# Tuning a minibinder against a DnaJ C-terminal domain protein

The starting design is an 86-residue helical minibinder that lies across strands and loops of its target, a chaperone DnaJ C-terminal domain-containing protein from unclassified Gemmatimonadota. All structures and binding outcomes here are computer predictions rather than measurements.

Target sequence, possibly a single domain: MDIHCTVPINIAQAVFGTRLKVRTLDGRRMVLKIPPGTSPGQKFRIRAQGVEKNGTRGDQLVEVTVSVPERLSPEQEELFKQFADRAGLKY

Starting design: SKSLEDLFYEVEELLYDKGMSLEVMKKALEVVKEWPGADPEDVKKMERLLKEVEAASSGDRRKIAKLADEFEDVWIDVRDDFLDSQ

This is the structural model for those sequences.
């Protein structure tokens, strides 16, 4: 049987990619690579880390969510506006 | 007396703790070569990337990081193929 979990990543991790350190049901530590340009709701599979039943083992499915900052400092706000202007992102 | 599966998980633990360092690359390639089911093209790519890291100047950290990222991508594919085969 497959197991499901949700992991938040920040906007930089979503844009540049990241490596998530994930713990499985059996307590194993495994690395899951999140590629650059990952959108919220994308699912990534860690094979054979689900529930074992009758010799069959499911997968662990990791859904990512993207957290955005609730507040930016004035400096951070200016930097983000410069990025958005140059990238053609309307705001 | 360690199973091949145990060896794959040992690489994952090293990767988790240390990242895809030269030490981890060497161990990963050693383990992948123990698996007869590995795609030969993946093994060749891992060998090439490891040689490029070993040949790179220690000061060229961007190049080393990029090569390590490519190596890790191949490792993840091979690991997933192996786990699917069990």
């Amino acid at each position: 049987m497959d197991i499901h979990c949700t992991v938040p990543i920040n906007i930089a991790q979503a844009v540049f990619g990241t490596r998530l350190k994930v713990r499985t049901l059996d307590g194993r530590r495994m690395v899951l690579k999140i590629p650059p340009g990952t959108s919220p709701g994308q699912k990534f599979r860690i094979r054979a880390q689900g529930v074992e039943k009758n010799g069959t083992r499911g997968d662990q499915l990791v859904e990512v969510t993207v957290s955005v900052p609730e507040r930016l400092s004035p400096e951070q706000e200016e930097l983000f506006k410069q990025f958005a202007d140059r990238a053609g992102l309307k705001y | 007396s360690k199973s091949l599966e145990d060896l794959f998980y040992e690489v994952e633990e090293l990767l988790y703790d240390k990242g895809m360092s030269l030490e981890v690359m060497k161990k990963a390639l050693e383990v992948v070569k123990e698996w007869p089911g590995a795609d030969p093209e993946d093994v060749k790519k891992m060998e090439r990337l490891l040689k490029e890291v070993e040949a790179a100047s220690s000061g060229d950290r961007r190049k080393i990081a990029k090569l390590a990222d490519e190596f890790e991508d191949v490792w993840i594919d091979v690991r997933d193929d192996f786990l699917d085969s069990q």

The binder's helix 1 lies along the target's Lys21 and the strand from Arg28 to Val31. Helix 4 meets the same strand and reaches the target's Arg19, Lys33 and loop residue Arg47. Every swap is in the binder, and each mutant is compared with the baseline, the best design so far.

## E13I/D69E

Glu13 in helix 1 and Asp69 in helix 4 form salt bridges with the target's Arg29 and Arg19, respectively. What follows from E13I/D69E?

The pair is predicted to weaken binding, and the mutant has no reliable placement. Isoleucine cannot form a salt bridge, a possible cause, though the two swaps cannot be separated.

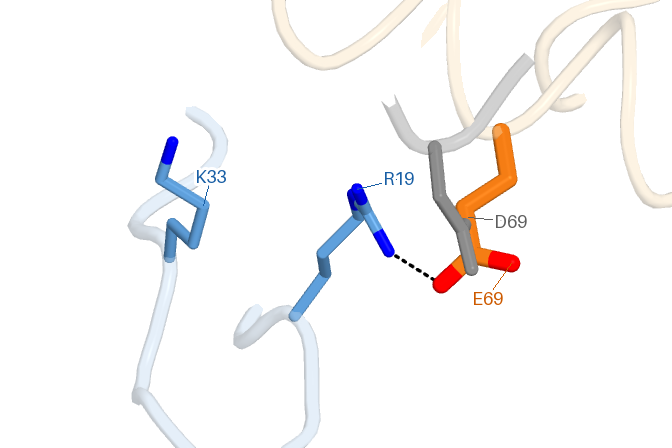
D69E beside the target's Arg19 and Lys33, with the old side chain gray, the new one orange and target residues blue. In every panel, a dashed line is a polar contact in that particular model; the text follows the consensus of the predictions, so the two can differ.

## E12W

Glu12 in helix 1 rests against the target's Met30 and hydrogen-bonds to the backbone of Val31. How does tryptophan fare here?

E12W is predicted to diminish binding sharply, leaving the binder's position uncertain. The bulky ring probably cannot replace a carboxylate against the strand's edge.

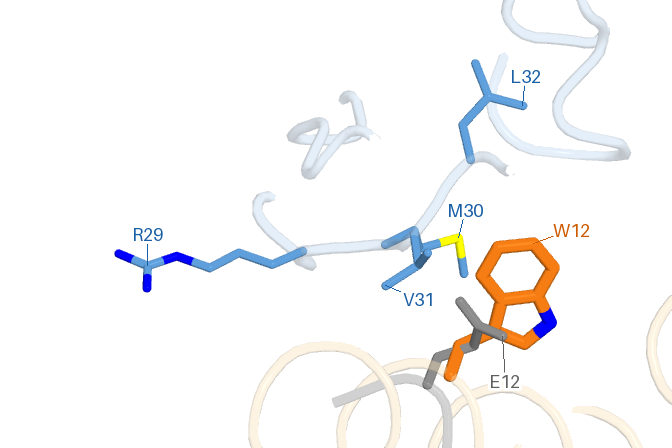
E12W with the target's Arg29, Met30, Val31 and Leu32.

## D17F/E72D

Asp17 in helix 1 pairs with the target's Arg29, while Glu72 in helix 4 packs and pairs with its Arg19. What does D17F/E72D do?

It is predicted to weaken binding greatly, with no dependable pose. Removing one acid and shortening another may disrupt both salt bridges.

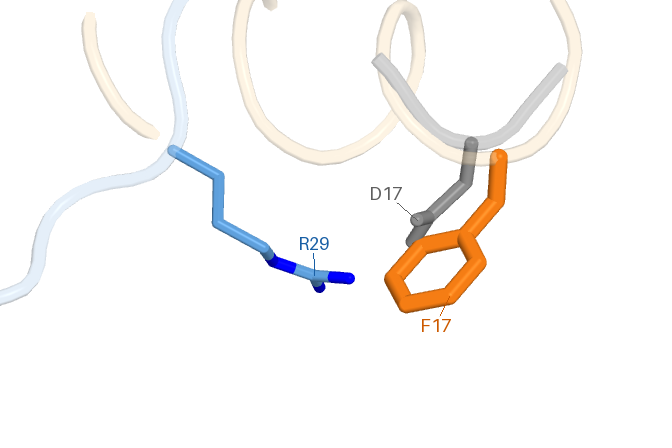
D17F near the target's Arg29, with the mutant overlaid on the earlier pose.

## D73N/D84S

In helix 4, Asp73 and Asp84 pack against and form salt bridges with the target's Lys33 and Arg47, respectively. What happens when both turn neutral?

D73N/D84S is predicted to boost binding greatly and becomes the baseline. Asn73 hydrogen-bonds to Lys33, while Ser84 only grazes the target's Arg47 and Ala48. The binder shifts: its Asp6 pairs with the target's Arg28 and its Tyr9 packs against Arg29, though some helix 1 contacts go and its Glu5 nears the target's like-charged Asp26. The new seating may explain the gain, which neither swap can claim alone.

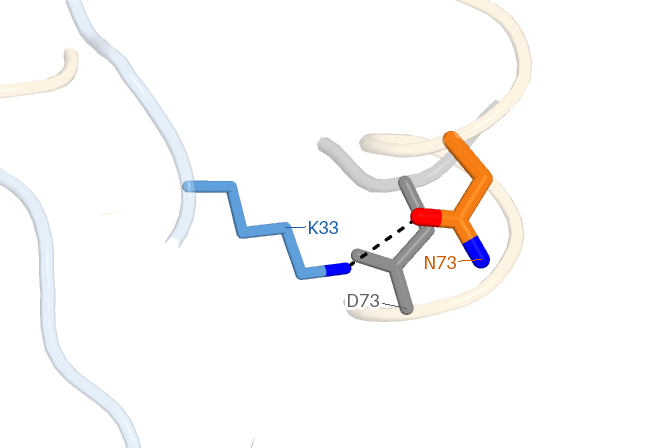
D73N beside the target's Lys33.

## E13H

Glu13 now forms salt bridges with the target's Lys21 and Arg29. How does histidine compare?

A steep drop in binding is predicted, and no pose is convincing. Mostly neutral histidine is presumably a poor partner for these positive side chains.

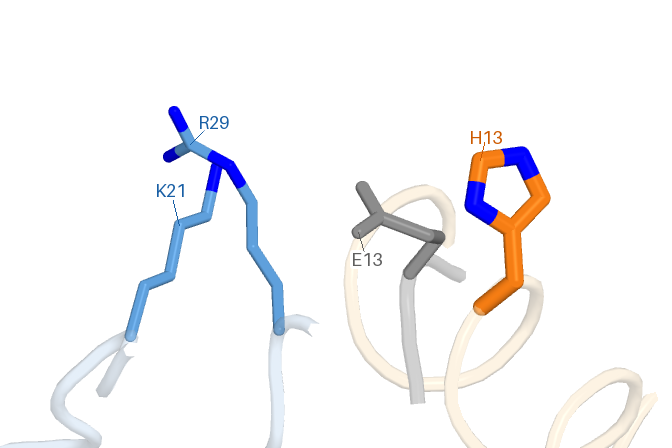
E13H with the target's Lys21 and Arg29.

## Y16Q/D80E

Tyr16 in helix 1 lies against the target's Leu20 and Lys21, and Asp80 in helix 4 against its Arg47. What comes of Y16Q/D80E?

Together they are predicted to diminish binding severely, and the mutant cannot be placed with confidence. The lost aromatic surface, the longer acid or both could be responsible.

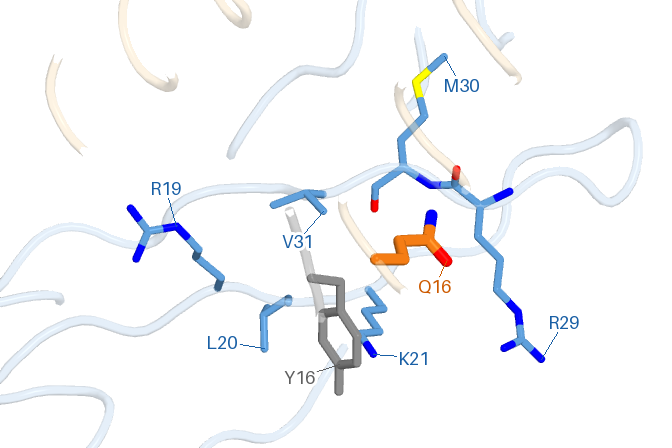
Y16Q with the target's Arg19 to Lys21 and Arg29 to Val31.

## E12A/S84D

Glu12 hydrogen-bonds to the target's Val31 backbone, and Ser84 skims its Arg47 and Ala48. Where does E12A/S84D lead?

It is predicted to weaken binding greatly, with the pose unresolved. Alanine's side chain cannot hydrogen-bond, and Asp84 may undo the earlier gain, so either could contribute.

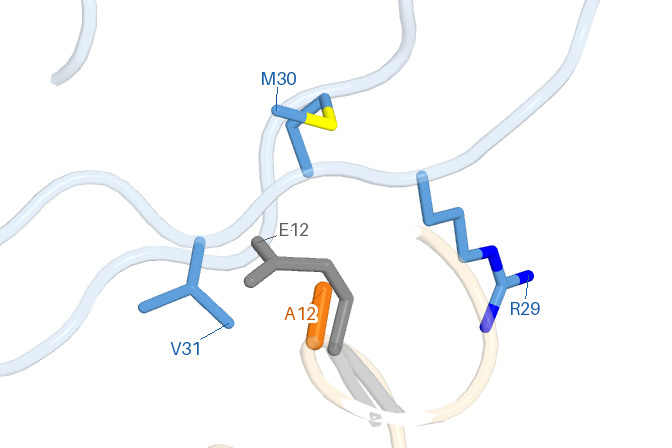
E12A with the target's Arg29, Met30 and Val31.

## E13D

Glu13 bridges the target's Lys21 and Arg29. Does shortening it matter?

E13D is predicted to leave binding essentially unchanged, so the baseline stays. Asp13 pairs with Lys21 alone, suggesting that this is the more important partner.

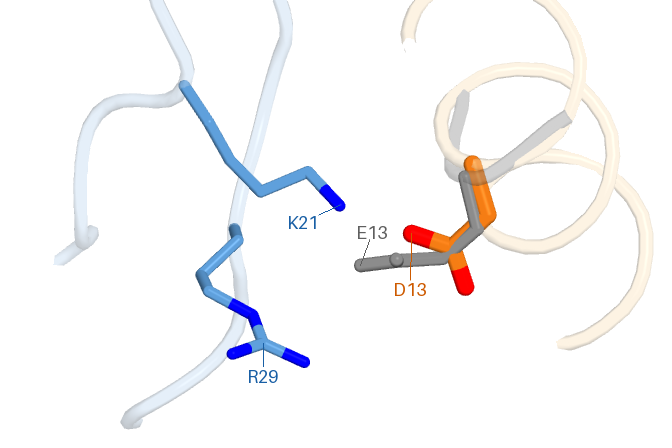
E13D with the target's Lys21 and Arg29.

## D6Q/Y9H

In helix 1, Asp6 pairs with the target's Arg28, and Tyr9 covers its Arg28, Arg29 and Met30. What is the effect of D6Q/Y9H?

The mutant is predicted to diminish binding markedly. Gln6 hardly reaches Arg28, and His9 keeps Arg28 and Met30 but loses Arg29. Less charge and a smaller ring probably loosen this end of the helix.

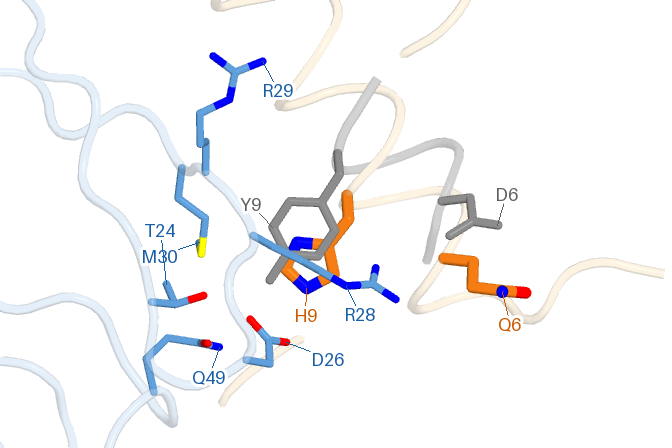
Y9H and D6Q near the target's Asp26, Arg28, Arg29 and Met30.

## D6E/D81E

Asp6 pairs with the target's Arg28, and Asp81 in helix 4 with its Arg47. What if both acids are lengthened?

D6E/D81E is predicted to weaken binding substantially. Neither glutamate keeps a stable target contact. Helix 1 regains some starting contacts, but its Glu13 loses the target's Lys21. Side-chain length seems to matter at one or both sites.

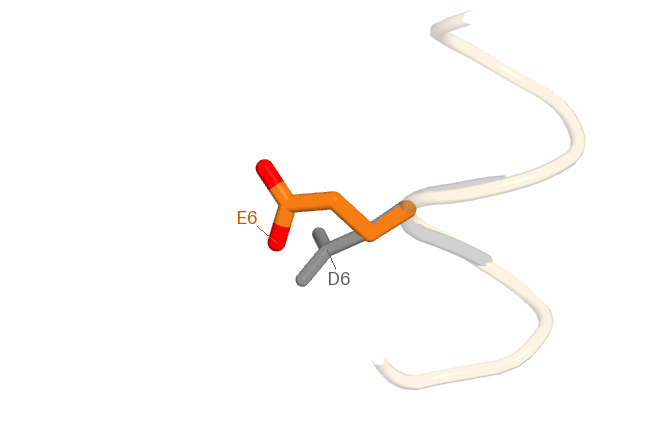
D6E with the old binder overlaid on the new pose and no target residue close enough to draw.

## E12D/N73D

Glu12 hydrogen-bonds to the target's Val31 backbone, and Asn73 to its Lys33. How do aspartates perform at both sites?

E12D/N73D is predicted to strengthen binding and is carried forward as the baseline. Asp12 keeps the hydrogen bond and also packs against Val31, Asp73 restores the Lys33 salt bridge, and the binder's Tyr16 gains the target's Arg19. A snugger fit, the restored charge or both may help. Of the earlier D73N/D84S pair, only Ser84 remains.

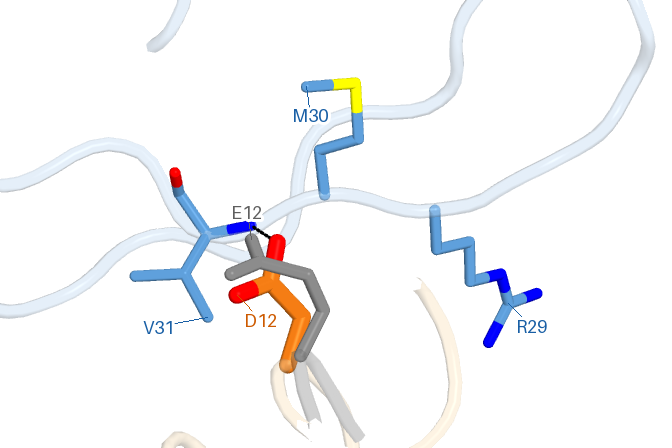
E12D with the target's Arg29, Met30 and Val31.

## R79Y

Arg79 in helix 4 lies against the target's Met30 and hydrogen-bonds to its Val31 backbone. What does tyrosine do here?

R79Y is predicted to diminish binding drastically, with no trustworthy pose. A rigid ring probably cannot match arginine's flexible reach to the backbone.

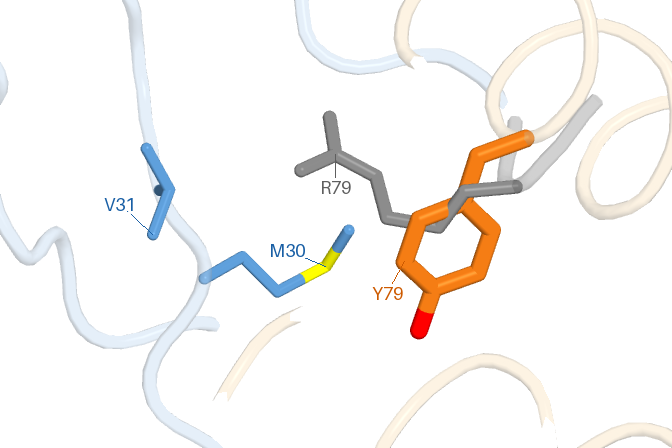
R79Y with the target's Met30 and Val31.

## E13G

In this baseline, Glu13 pairs with the target's Lys21. What happens without its side chain?

A large loss of binding is predicted. Gly13 only brushes the target's Arg29, the binder shifts, and its Asp12 trades the target's Val31 for Met30. Glycine may destabilize the helix, but missing charge is the explanation that also fits histidine, isoleucine and aspartate.

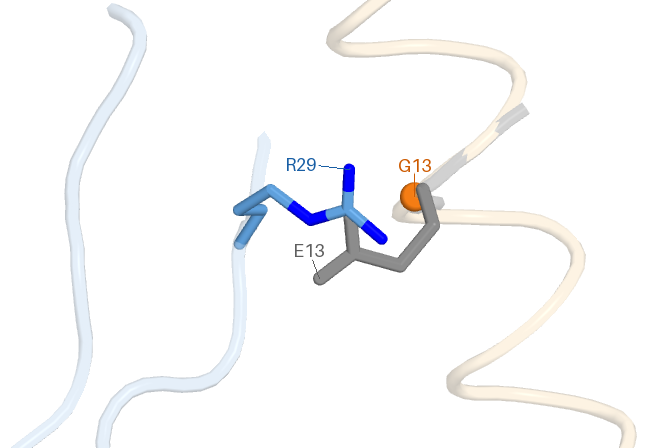
E13G near the target's Arg29, with the old binder overlaid on the new pose.

## G19E/R79Y

The binder's Gly19, in a loop, grazes the target's Arg19, while its Arg79 holds the target's Met30 and Val31. How does G19E/R79Y turn out?

It is predicted to weaken binding greatly, and placement is again uncertain. R79Y does this alone, so little is learned about Glu19 except that it offers no rescue.

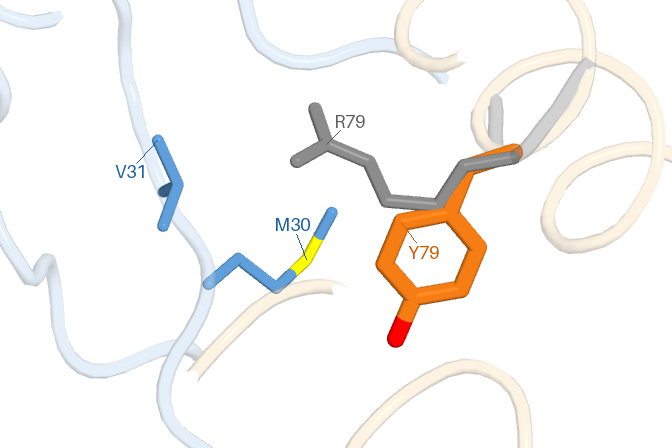
R79Y near the target's Met30 and Val31, with the mutant overlaid on the earlier pose.

## E41K/K63R

Glu41 in helix 3 and Lys63 in helix 4 make no lasting target contact. What does E41K/K63R bring?

Predicted binding is about the same, and the baseline stands. The new side chains also stay off the target, which probably explains why even a charge reversal is tolerated.

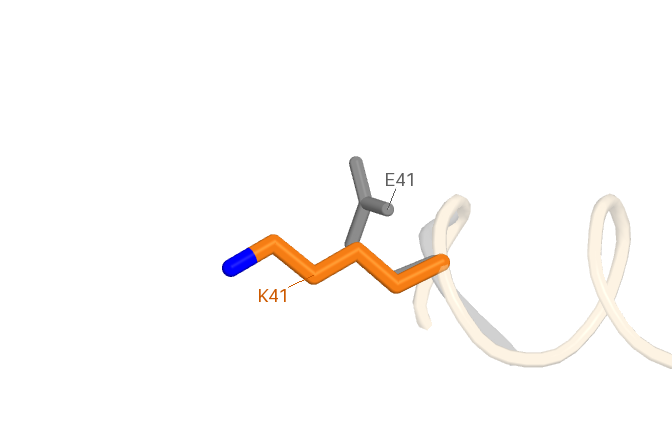
E41K, with no target residue close enough to draw.

## L83F

Leu83 in helix 4 now rests on the target's Met30. What does an aromatic ring change?

L83F is predicted to boost binding, making it the new baseline. Phe83 stays on Met30, while the binder's Tyr9 gains a hydrogen bond to the target's Asp26 and its Asp77 a salt bridge with the target's Arg47. The broader ring likely covers the methionine better.

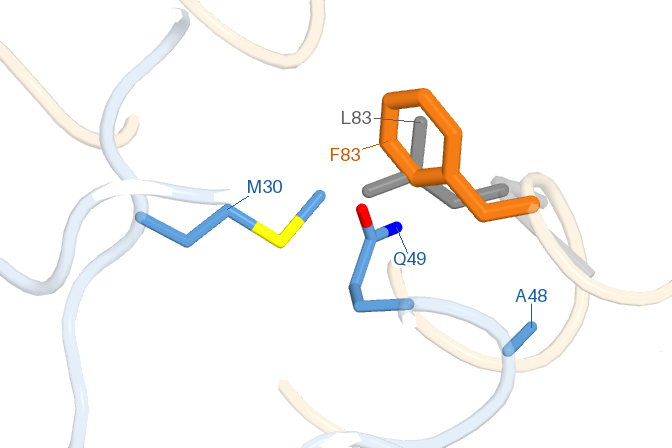
L83F with the target's Met30, Ala48 and Gln49.

## D80N

Asp80 packs against the target's Arg47, pairs with its charge and hydrogen-bonds to its backbone. How does the matching amide fare?

D80N is predicted to diminish binding sharply. Asn80 retains only the packing, and the binder's Tyr9 and Asp77 also lose hydrogen bonds. With shape nearly unchanged, the carboxylate appears to be what anchors this loop.

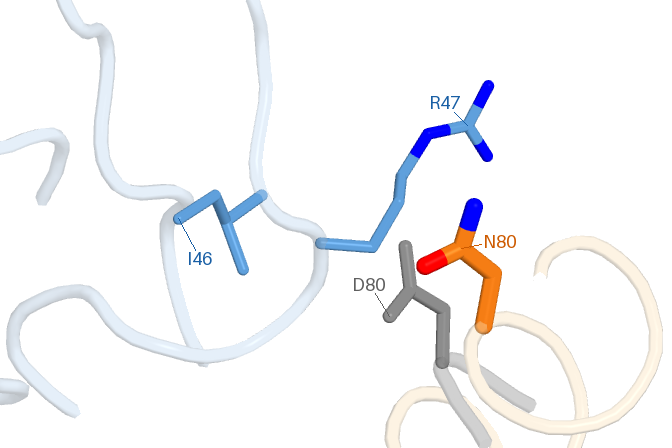
D80N with the target's Ile46 and Arg47.

## F83N

Phe83 covers the target's Met30. What results from a small polar residue here?

F83N is predicted to weaken binding. Asn83 makes only glancing contact with the target's Met30, Ala48 and Gln49. Together with leucine and phenylalanine, this suggests the site rewards nonpolar surface.

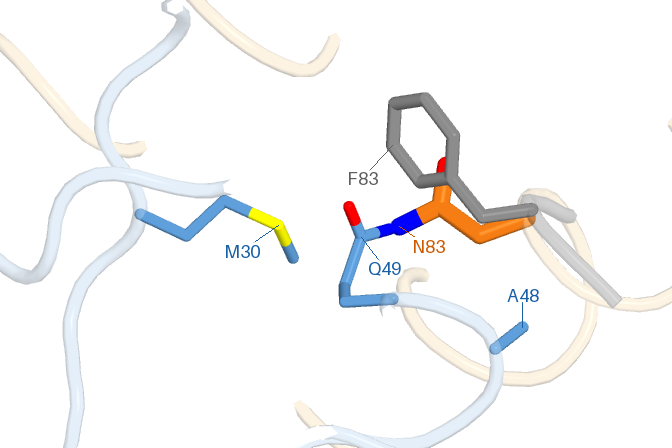
F83N with the target's Met30, Ala48 and Gln49.

## Y16P/G19I

The binder's Tyr16 spans the target's Arg19, Leu20 and Lys21, and its Gly19 skims Arg19. What does Y16P/G19I do?

The pair is predicted to diminish binding greatly. Both new residues merely brush Arg19, and although the binder's Glu13 gains other contacts, it loses its salt bridge to the target's Lys21. Proline removes the ring's packing and may distort helix 1, though isoleucine could contribute too.

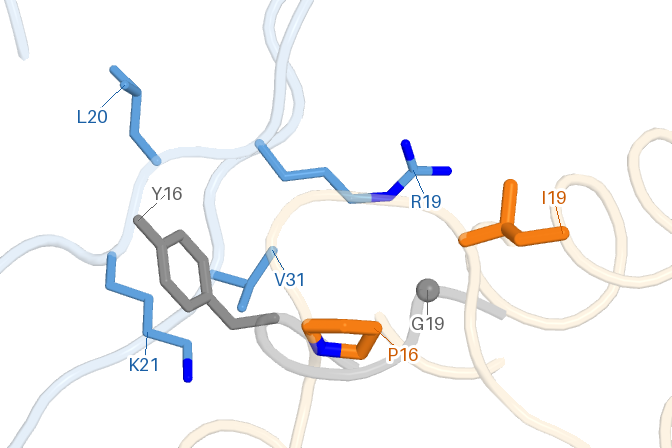
Y16P and G19I with the target's Arg19, Leu20, Lys21 and Val31.

## What this target wants

The best design overall carries E12D/L83F/D84S. It has a confidently modelled interface and is predicted to bind much more strongly than the starting design.

Final design: SKSLEDLFYEVDELLYDKGMSLEVMKKALEVVKEWPGADPEDVKKMERLLKEVEAASSGDRRKIAKLADEFEDVWIDVRDDFFSSQ

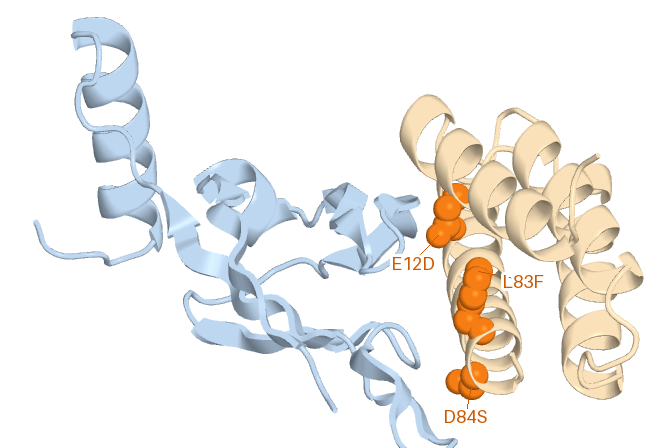
The final complex, with the target pale blue, the binder pale orange and side chains that differ from the start as orange spheres.

The predictions favor well-placed acids facing the target's positive side chains. The clearest cases are an acid of either length at binder position 13 for Lys21, and Asp80 for Arg47. The binder's Asp6, Asp69, Glu72, Asp73, Asp77 and Asp81 add salt bridges, though none was tested alone.

Along the target's central strand, the predictions favor the binder's Asp12 and Arg79 hydrogen-bonding to the Val31 backbone, and its Phe83 covering Met30. Tyr9 and Tyr16 supply broad packing, with support only from paired swaps. Ser84 also arrived in a pair, but hints that not every salt bridge is worth keeping.

The predictions argue against neutralizing binder positions 13 or 80, putting aromatic rings at 12 or 79, placing a small polar residue at 83, or lengthening the acids at 6 and 81 together.